The target was nicotinamide-nucleotide adenylyltransferase.

Target sequence: MIALFIGRFQPFHKGHLEVVKRFSGEFDKIIIGIGSSQYSNTRENPFTADERKEMIERSLRGEGIDNFEIYFIPDIHDYSRWVEHVRSIVPRFDVVLARNPITLKLFKEKGFKVIRVPLFHGKNCKGRLIRKAMVSGGDWKSFLPKEVVRVIEEVKGVDRLRKLYME

Starting binder sequence: MTVPEVMARAEALDDDQAQAAFKRFYYAMRRAKRAGELTPESRRAFNWLDEMVQTEGFEEFDRNSILNLFRGFAQLPDLRELLEGALAQ

The predicted pose of the binder on its target:
Amino acid sequence: MIALFIGRFQPFHKGHLEVVKRFSGEFDKIIIGIGSSQYSNTRENPFTADERKEMIERSLRGEGIDNFEIYFIPDIHDYSRWVEHVRSIVPRFDVVLARNPITLKLFKEKGFKVIRVPLFHGKNCKGRLIRKAMVSGGDWKSFLPKEVVRVIEEVKGVDRLRKLYME
Amino acid sequence: MTVPEVMARAEALDDDQAQAAFKRFYYAMRRAKRAGELTPESRRAFNWLDEMVQTEGFEEFDRNSILNLFRGFAQLPDLRELLEGALAQ
């Protein structure tokens, strides 16, 4: 059984990591789909798809998890075509792991098994709130795996995001 | 307004503004449905969205999802008019 886990991962946070940790033993493989992969250097998508991939890879390998593959899924902005768009990019999968209501509904309508993943680290461990904390100087590191923090520091991601908010 | 013009306004919203506009748009559509003012196609589109809102709540929809919903719903002229009103606030 192969799972597909789709998210933007802007950035990959502890809630995302916990999803992979919990489900990696239940599936032969977890396909990780990085959504909105064509967008970078914006307030909502500050990190490139390659930067997000590195955050994920370093975090999962740091946990001893190696049964994953990562794919880039560009947005097409058309929900009627989106499930087939995803299927044209990623290998075969049996189950979709997601939290986004539209993702769950669109895959369920196409006959896929879906699992709504819980908020393992509470309602505050969300990409939007973490990005706001980065801009404001709040506590953003506590929500992120240490390898994600390191990647953000290496690419000067806090400075990048703050500049985007000054525009 | 045309669809591109509506979407230009929507794309200017930050995350919090998009959430607020989404709620205003939702309630405007619900009022119009209850008043019998939606076309059959627009009522079906609203009912599709309403099921997700009732199950998941507004906060589960991120800005990108909200903008994609706006783009799709704006294709229907009666919903586009309601969306214009929701964005004007």

All structures were generated by a model and all effects on binding were predicted from them; nothing was measured.

## Variant 1: Asp62Thr + Asn64Gln

Introducing Asp62Thr + Asn64Gln into the starting binder, the first reference, sharply lowered its predicted affinity. In binder helix 4, Asn64 had hydrogen-bonded to target Asp75, whereas the longer Gln64 only grazed Asp75 and His77. Loop position 62 brushed target Arg8 and Asn100 with either side chain. Losing the hydrogen bond, or a negative charge near Arg8, may have been costly.

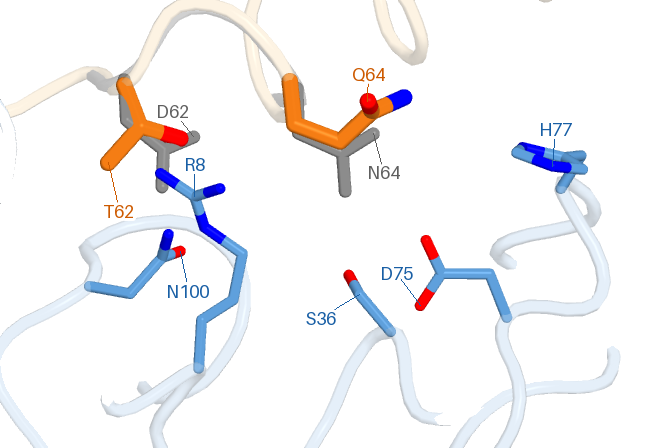
Asp62Thr + Asn64Gln near target Arg8, Asp75, His77 and Asn100, with old side chains gray, new ones orange and target residues blue. Here and below, any dashes link polar atoms that lie close in one sampled model; the text counts only contacts that most of the models share.

## Variant 2: Glu56Tyr + Asn64Gln

Glu56Tyr + Asn64Gln made for a better predicted binder and became the reference. In binder helix 3, Tyr56 gave up the glutamate's salt bridge to target Arg116, but still lay against Pro101 and Arg116 and also reached Leu104. Binder Glu60 picked up a bridge to Arg116, while Gln64 again lacked the bond to target Asp75. The gain plausibly came from broader nonpolar contact with the arginine still paired, though neither swap was tested alone.

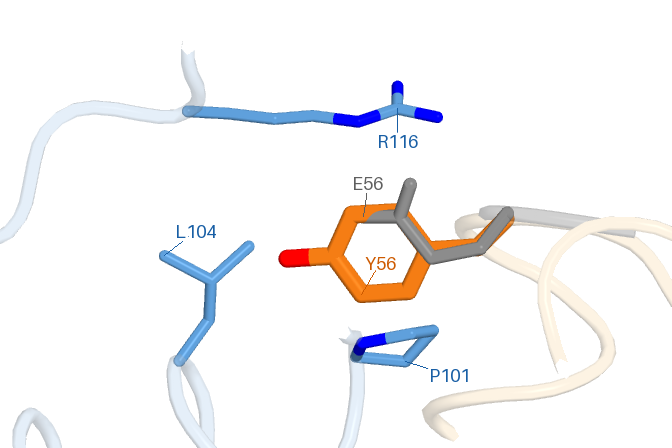
Glu56Tyr beside target Pro101, Leu104 and Arg116.

## Variant 3: Glu60Met + Arg71Ala

After Glu60Met + Arg71Ala, modelled binding fell far below the reference, and the binder could not be placed reliably. Its loop residue Glu60 had bridged target Arg99 and Arg116, and its Arg71 had hydrogen-bonded to target His77. Neutral methionine cannot form salt bridges and alanine has little reach, so either loss could have contributed.

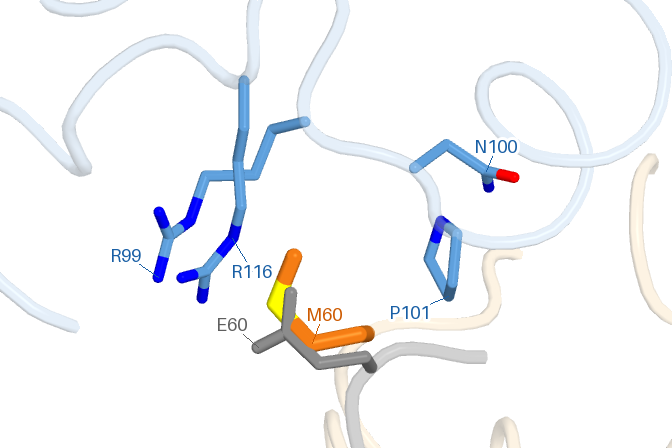
Glu60Met with target Arg99, Pro101 and Arg116.

## Variant 4: Arg63His + Arg71Tyr

Arg63His + Arg71Tyr made little difference to predicted complex formation, and the reference stayed. Binder His63 replaced a salt bridge to target Glu44 with a hydrogen bond, while Tyr71 rested on target His77 without the former hydrogen bond. Binder Gln64 gained contact with target Arg8 and a hydrogen bond to Asn45, perhaps offsetting those losses.

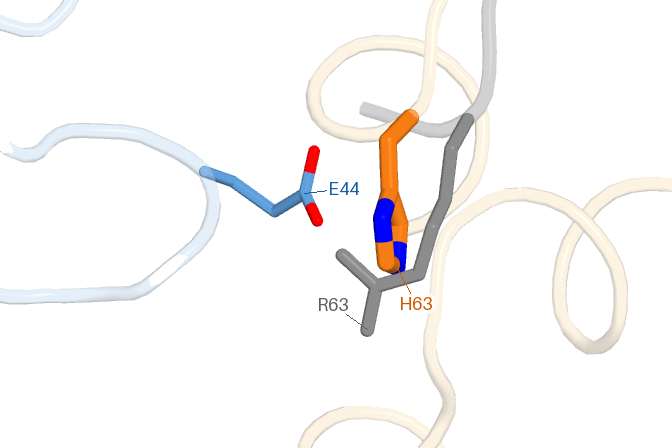
Arg63His next to target Glu44.

## Variant 5: Phe61Pro + Arg71Lys

Relative to the reference, Phe61Pro + Arg71Lys made the predicted interaction much weaker. Binder Pro61 still met target Pro101 and Ile102, but Lys71 lost the hydrogen bond to target His77 and scarcely reached it. Proline offers less surface than phenylalanine and constrains the backbone, which may have added to the cost despite new packing between binder Trp48 and target Glu109.

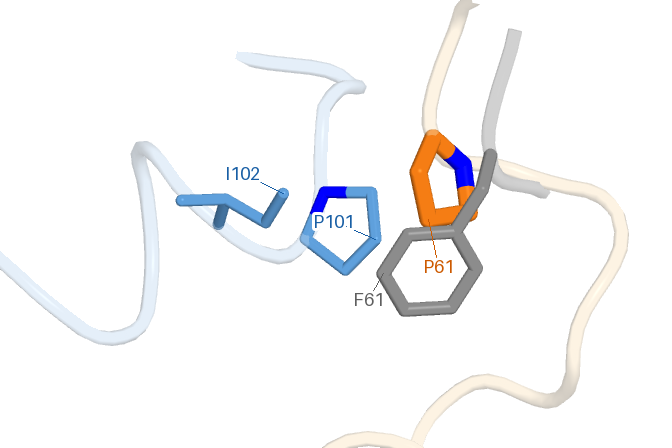
Phe61Pro with target Pro101 and Ile102.

## Variant 6: Tyr56Lys + Ser65Val

Introducing Tyr56Lys + Ser65Val greatly reduced predicted affinity and left no trustworthy model of the complex. Lysine put a positive charge where the binder's tyrosine had touched target Arg116, and valine lacked the hydroxyl suited to hydrogen bonding with target Asn100. Repulsion and a lost polar partner were both plausible causes.

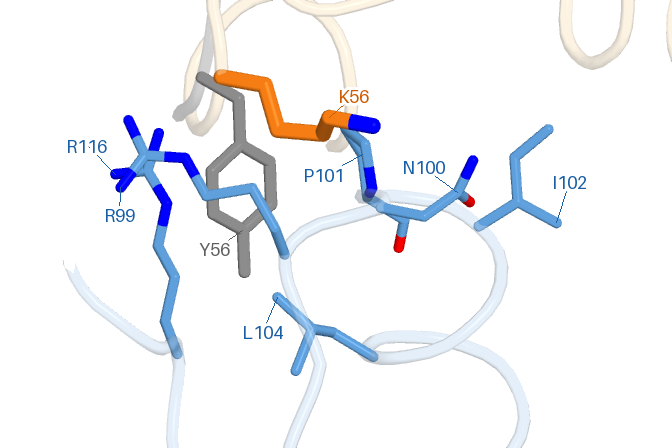
Tyr56Lys laid onto the reference pose, near target Pro101, Leu104 and Arg116.

## Variant 7: Tyr56Ser + Ser65Asp

Tyr56Ser + Ser65Asp made for an essentially unchanged binder in the prediction and was not kept. The small Ser56 retained only target Pro101, and binder Glu60 lost its bridge to Arg116. Binder Asp65, however, kept the hydrogen bond to target Asn100 and added a backbone hydrogen bond with Tyr79 and contact with Ile102. Gains at one position may have balanced losses at the other.

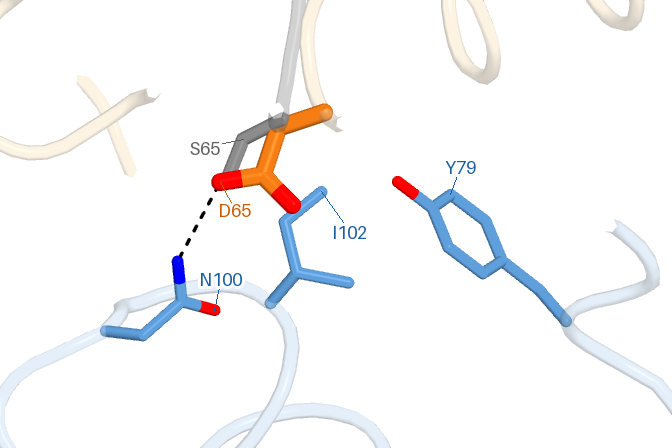
Ser65Asp among target Tyr79, Asn100 and Ile102.

## Variant 8: Met52Gln + Glu60Tyr

With Met52Gln + Glu60Tyr, computed binding moved steeply downward, and the binder's placement became uncertain. Its Met52 had nestled against target Pro101, Ile102 and Lys105, a largely nonpolar surface probably less suited to glutamine's amide. Tyr60 also removed the charge that had paired with target Arg99 and Arg116.

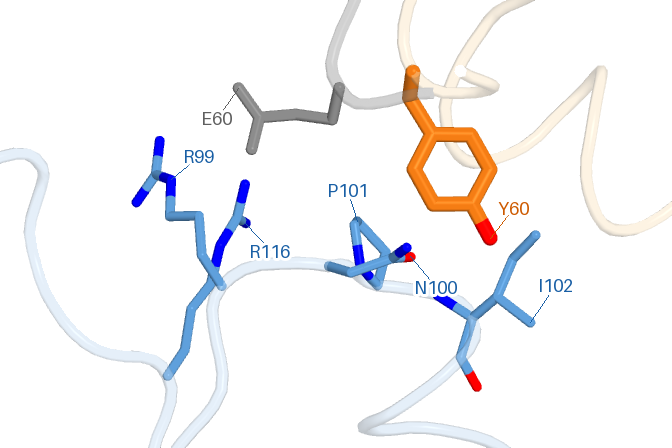
Glu60Tyr near target Arg99, Pro101 and Arg116.

## Variant 9: Met52Tyr + Glu60Asp

The predicted consequence of Met52Tyr + Glu60Asp was a large loss in complex formation, with no dependable bound arrangement. Aspartate kept the binder's charge but may have been too short to span target Arg99 and Arg116. Equally, a rigid ring may not have fitted where the flexible Met52 had sat.

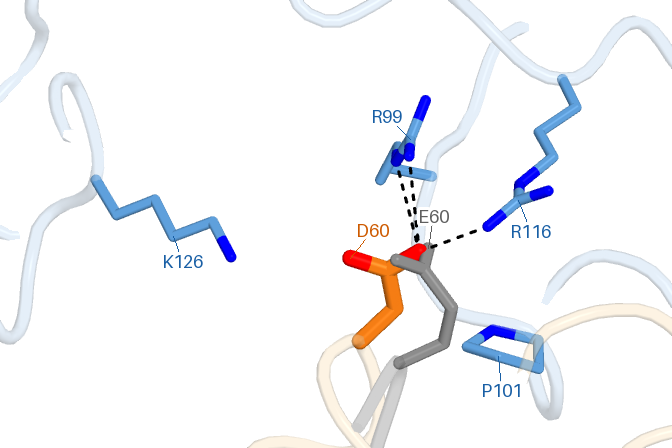
Glu60Asp with target Arg99, Pro101, Arg116 and Lys126.

## Variant 10: Trp48Lys + Glu51Trp

Trp48Lys + Glu51Trp made the modelled interaction far weaker than the reference and left its geometry unresolved. In binder helix 3, Trp48 had leaned on target Lys105 and hydrogen-bonded to Glu109, while Glu51 had formed a salt bridge with that lysine. The swaps removed this acidic partner and brought a like charge near Lys105, probably an unfavorable combination.

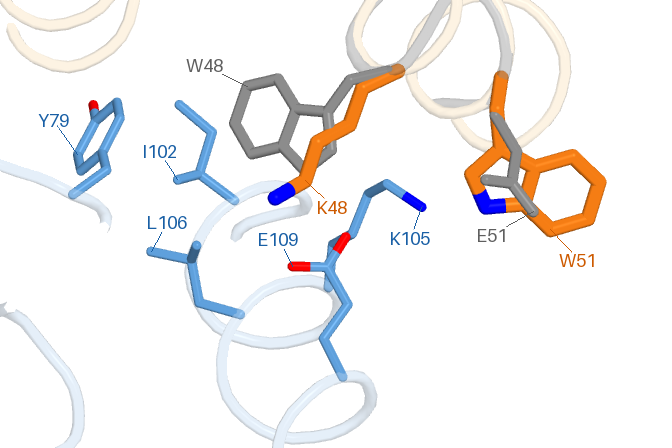
Trp48Lys + Glu51Trp laid onto the reference pose, near target Lys105, Leu106 and Glu109.

## Variant 11: Trp48Gln + Tyr56Ile

Introducing Trp48Gln + Tyr56Ile lowered expected affinity by a wide margin, and no convincing complex emerged. Both swaps took aromatic rings from binder helix 3, one beside target Lys105 and the other beside Pro101, Leu104 and Arg116. The smaller replacements may have covered too little of this surface.

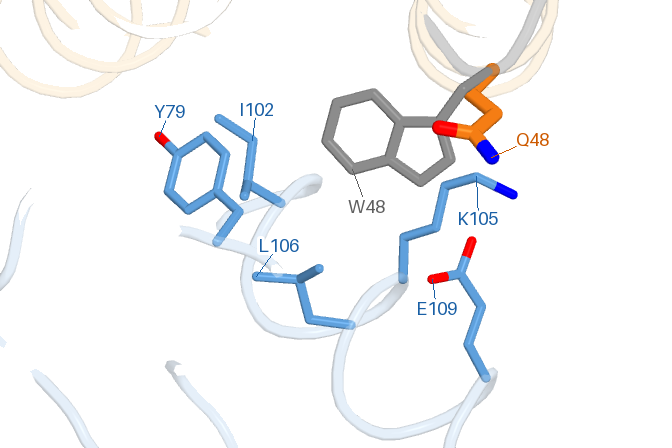
Trp48Gln laid onto the reference pose, near target Lys105, Leu106 and Glu109.

## Variant 12: Glu51Gly + Phe61Tyr

Glu51Gly + Phe61Tyr made for a much worse predicted binder, whose position on the target was unclear. Glycine removed the charge that had paired with target Lys105 and may have loosened binder helix 3. Tyrosine added a hydroxyl that could be hard to accommodate near the target's nonpolar Pro101 and Ile102.

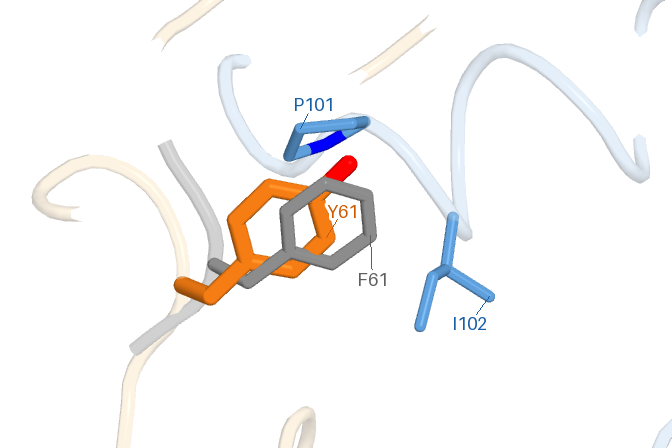
Phe61Tyr beside target Pro101 and Ile102.

## Variant 13: Thr55Glu + Gln64Leu

Per the model, binding after Thr55Glu + Gln64Leu moved upward, and this variant became the reference. Binder Gln64 had only skimmed target Glu44 and Asn45, whereas Leu64 settled against Arg8 and Glu44. Charged side chains have hydrocarbon stems that a leucine can pack against. Binder position 55 made no lasting target contact before or after, so leucine was the likelier contributor, although its effect was not isolated.

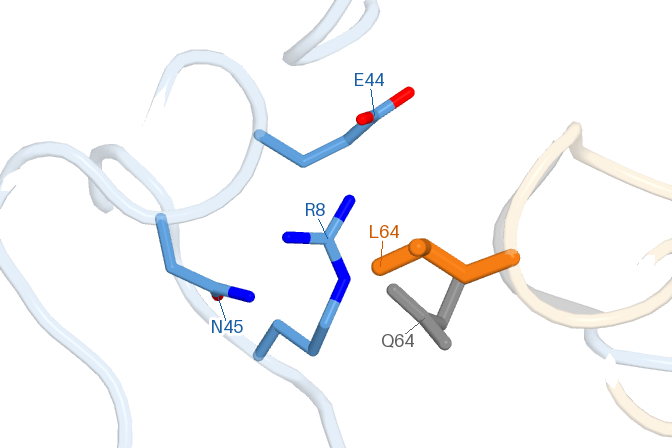
Gln64Leu among target Arg8, Glu44 and Asn45.

## Variant 14: Met52Asp + Asp62Glu

Met52Asp + Asp62Glu brought a large predicted loss in complex formation. Both new binder residues formed salt bridges, Asp52 with target Lys105 and Glu62 with target Arg8. However, position 52 no longer covered target Pro101 and Ile102, and binder Tyr56 lost touch with Leu104. The added ion pairs apparently could not make up for the nonpolar packing.

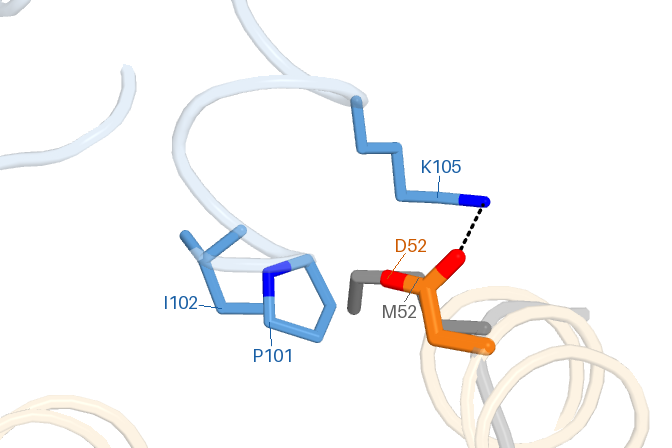
Met52Asp with target Pro101, Ile102 and Lys105.

## Variant 15: Trp48Asn + Asn68Ser

Compared with the reference, Trp48Asn + Asn68Ser made the computed interaction much weaker. Binder Trp48 had touched target Lys105 and Leu106 and hydrogen-bonded to Glu109; Asn48 kept only Lys105. Binder Ser68 lost the asparagine's hydrogen bond to target His77 and hardly reached Tyr79. Both replacements seemed too short to maintain the old contacts.

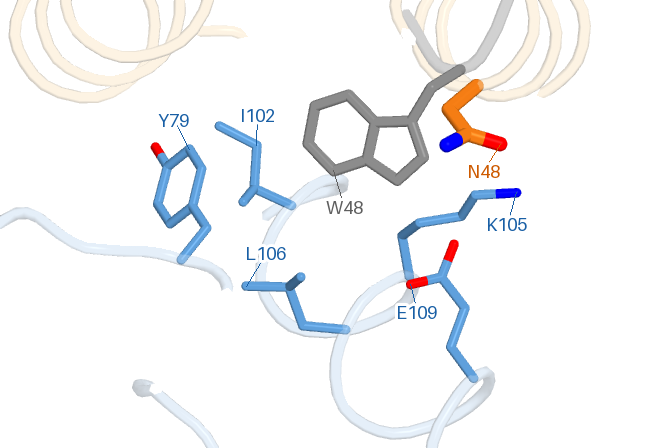
Trp48Asn near target Lys105, Leu106 and Glu109.

## The final design

The best design was variant 13, which carried Thr55Glu + Glu56Tyr + Asn64Leu relative to the start and was predicted to bind far better than it.

Final binder sequence: MTVPEVMARAEALDDDQAQAAFKRFYYAMRRAKRAGELTPESRRAFNWLDEMVQEYGFEEFDRLSILNLFRGFAQLPDLRELLEGALAQ

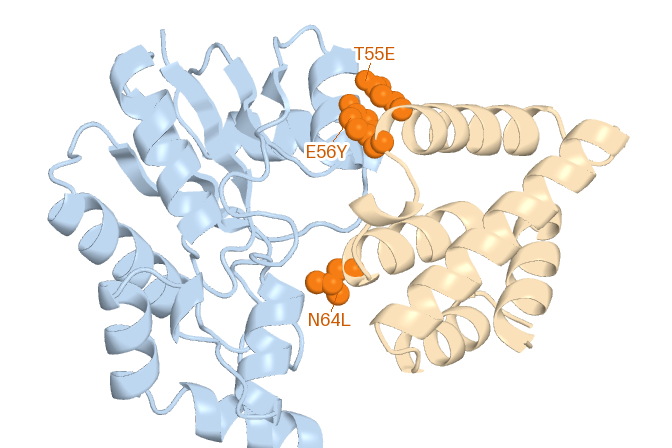
The final complex, with the target pale blue, the binder pale orange and the side chains changed from the start as orange spheres.

## What this target wants

The predictions favored nonpolar cover over target Pro101, Ile102 and Leu104, supplied by binder Met52, Tyr56, Phe61 and Leu69. They also favored a large ring at binder position 48, against target Lys105, Leu106 and Glu109, and leucine at 64, against target Arg8 and Glu44.

Around this packing, the favored design paired binder Glu51 with target Lys105 and binder Glu60 with target Arg99 and Arg116. Binder Arg63, Ser65 and Asn68 provided polar partners for target Glu44, Asn100 and His77, respectively. There was some latitude, since Arg63His + Arg71Tyr and Tyr56Ser + Ser65Asp were both tolerated.

Because swaps came in pairs, the needs of single positions remained inferences. Still, every variant that altered binder Trp48, Glu51, Met52, Glu60, Phe61, Asp62 or Asn68 fared far worse, though Asp62's faint contacts offered little explanation. The predictions favored leaving these in place and avoiding smaller side chains at 48, positive charges beside target Lys105 or Arg116, and salt bridges gained at the expense of nonpolar packing.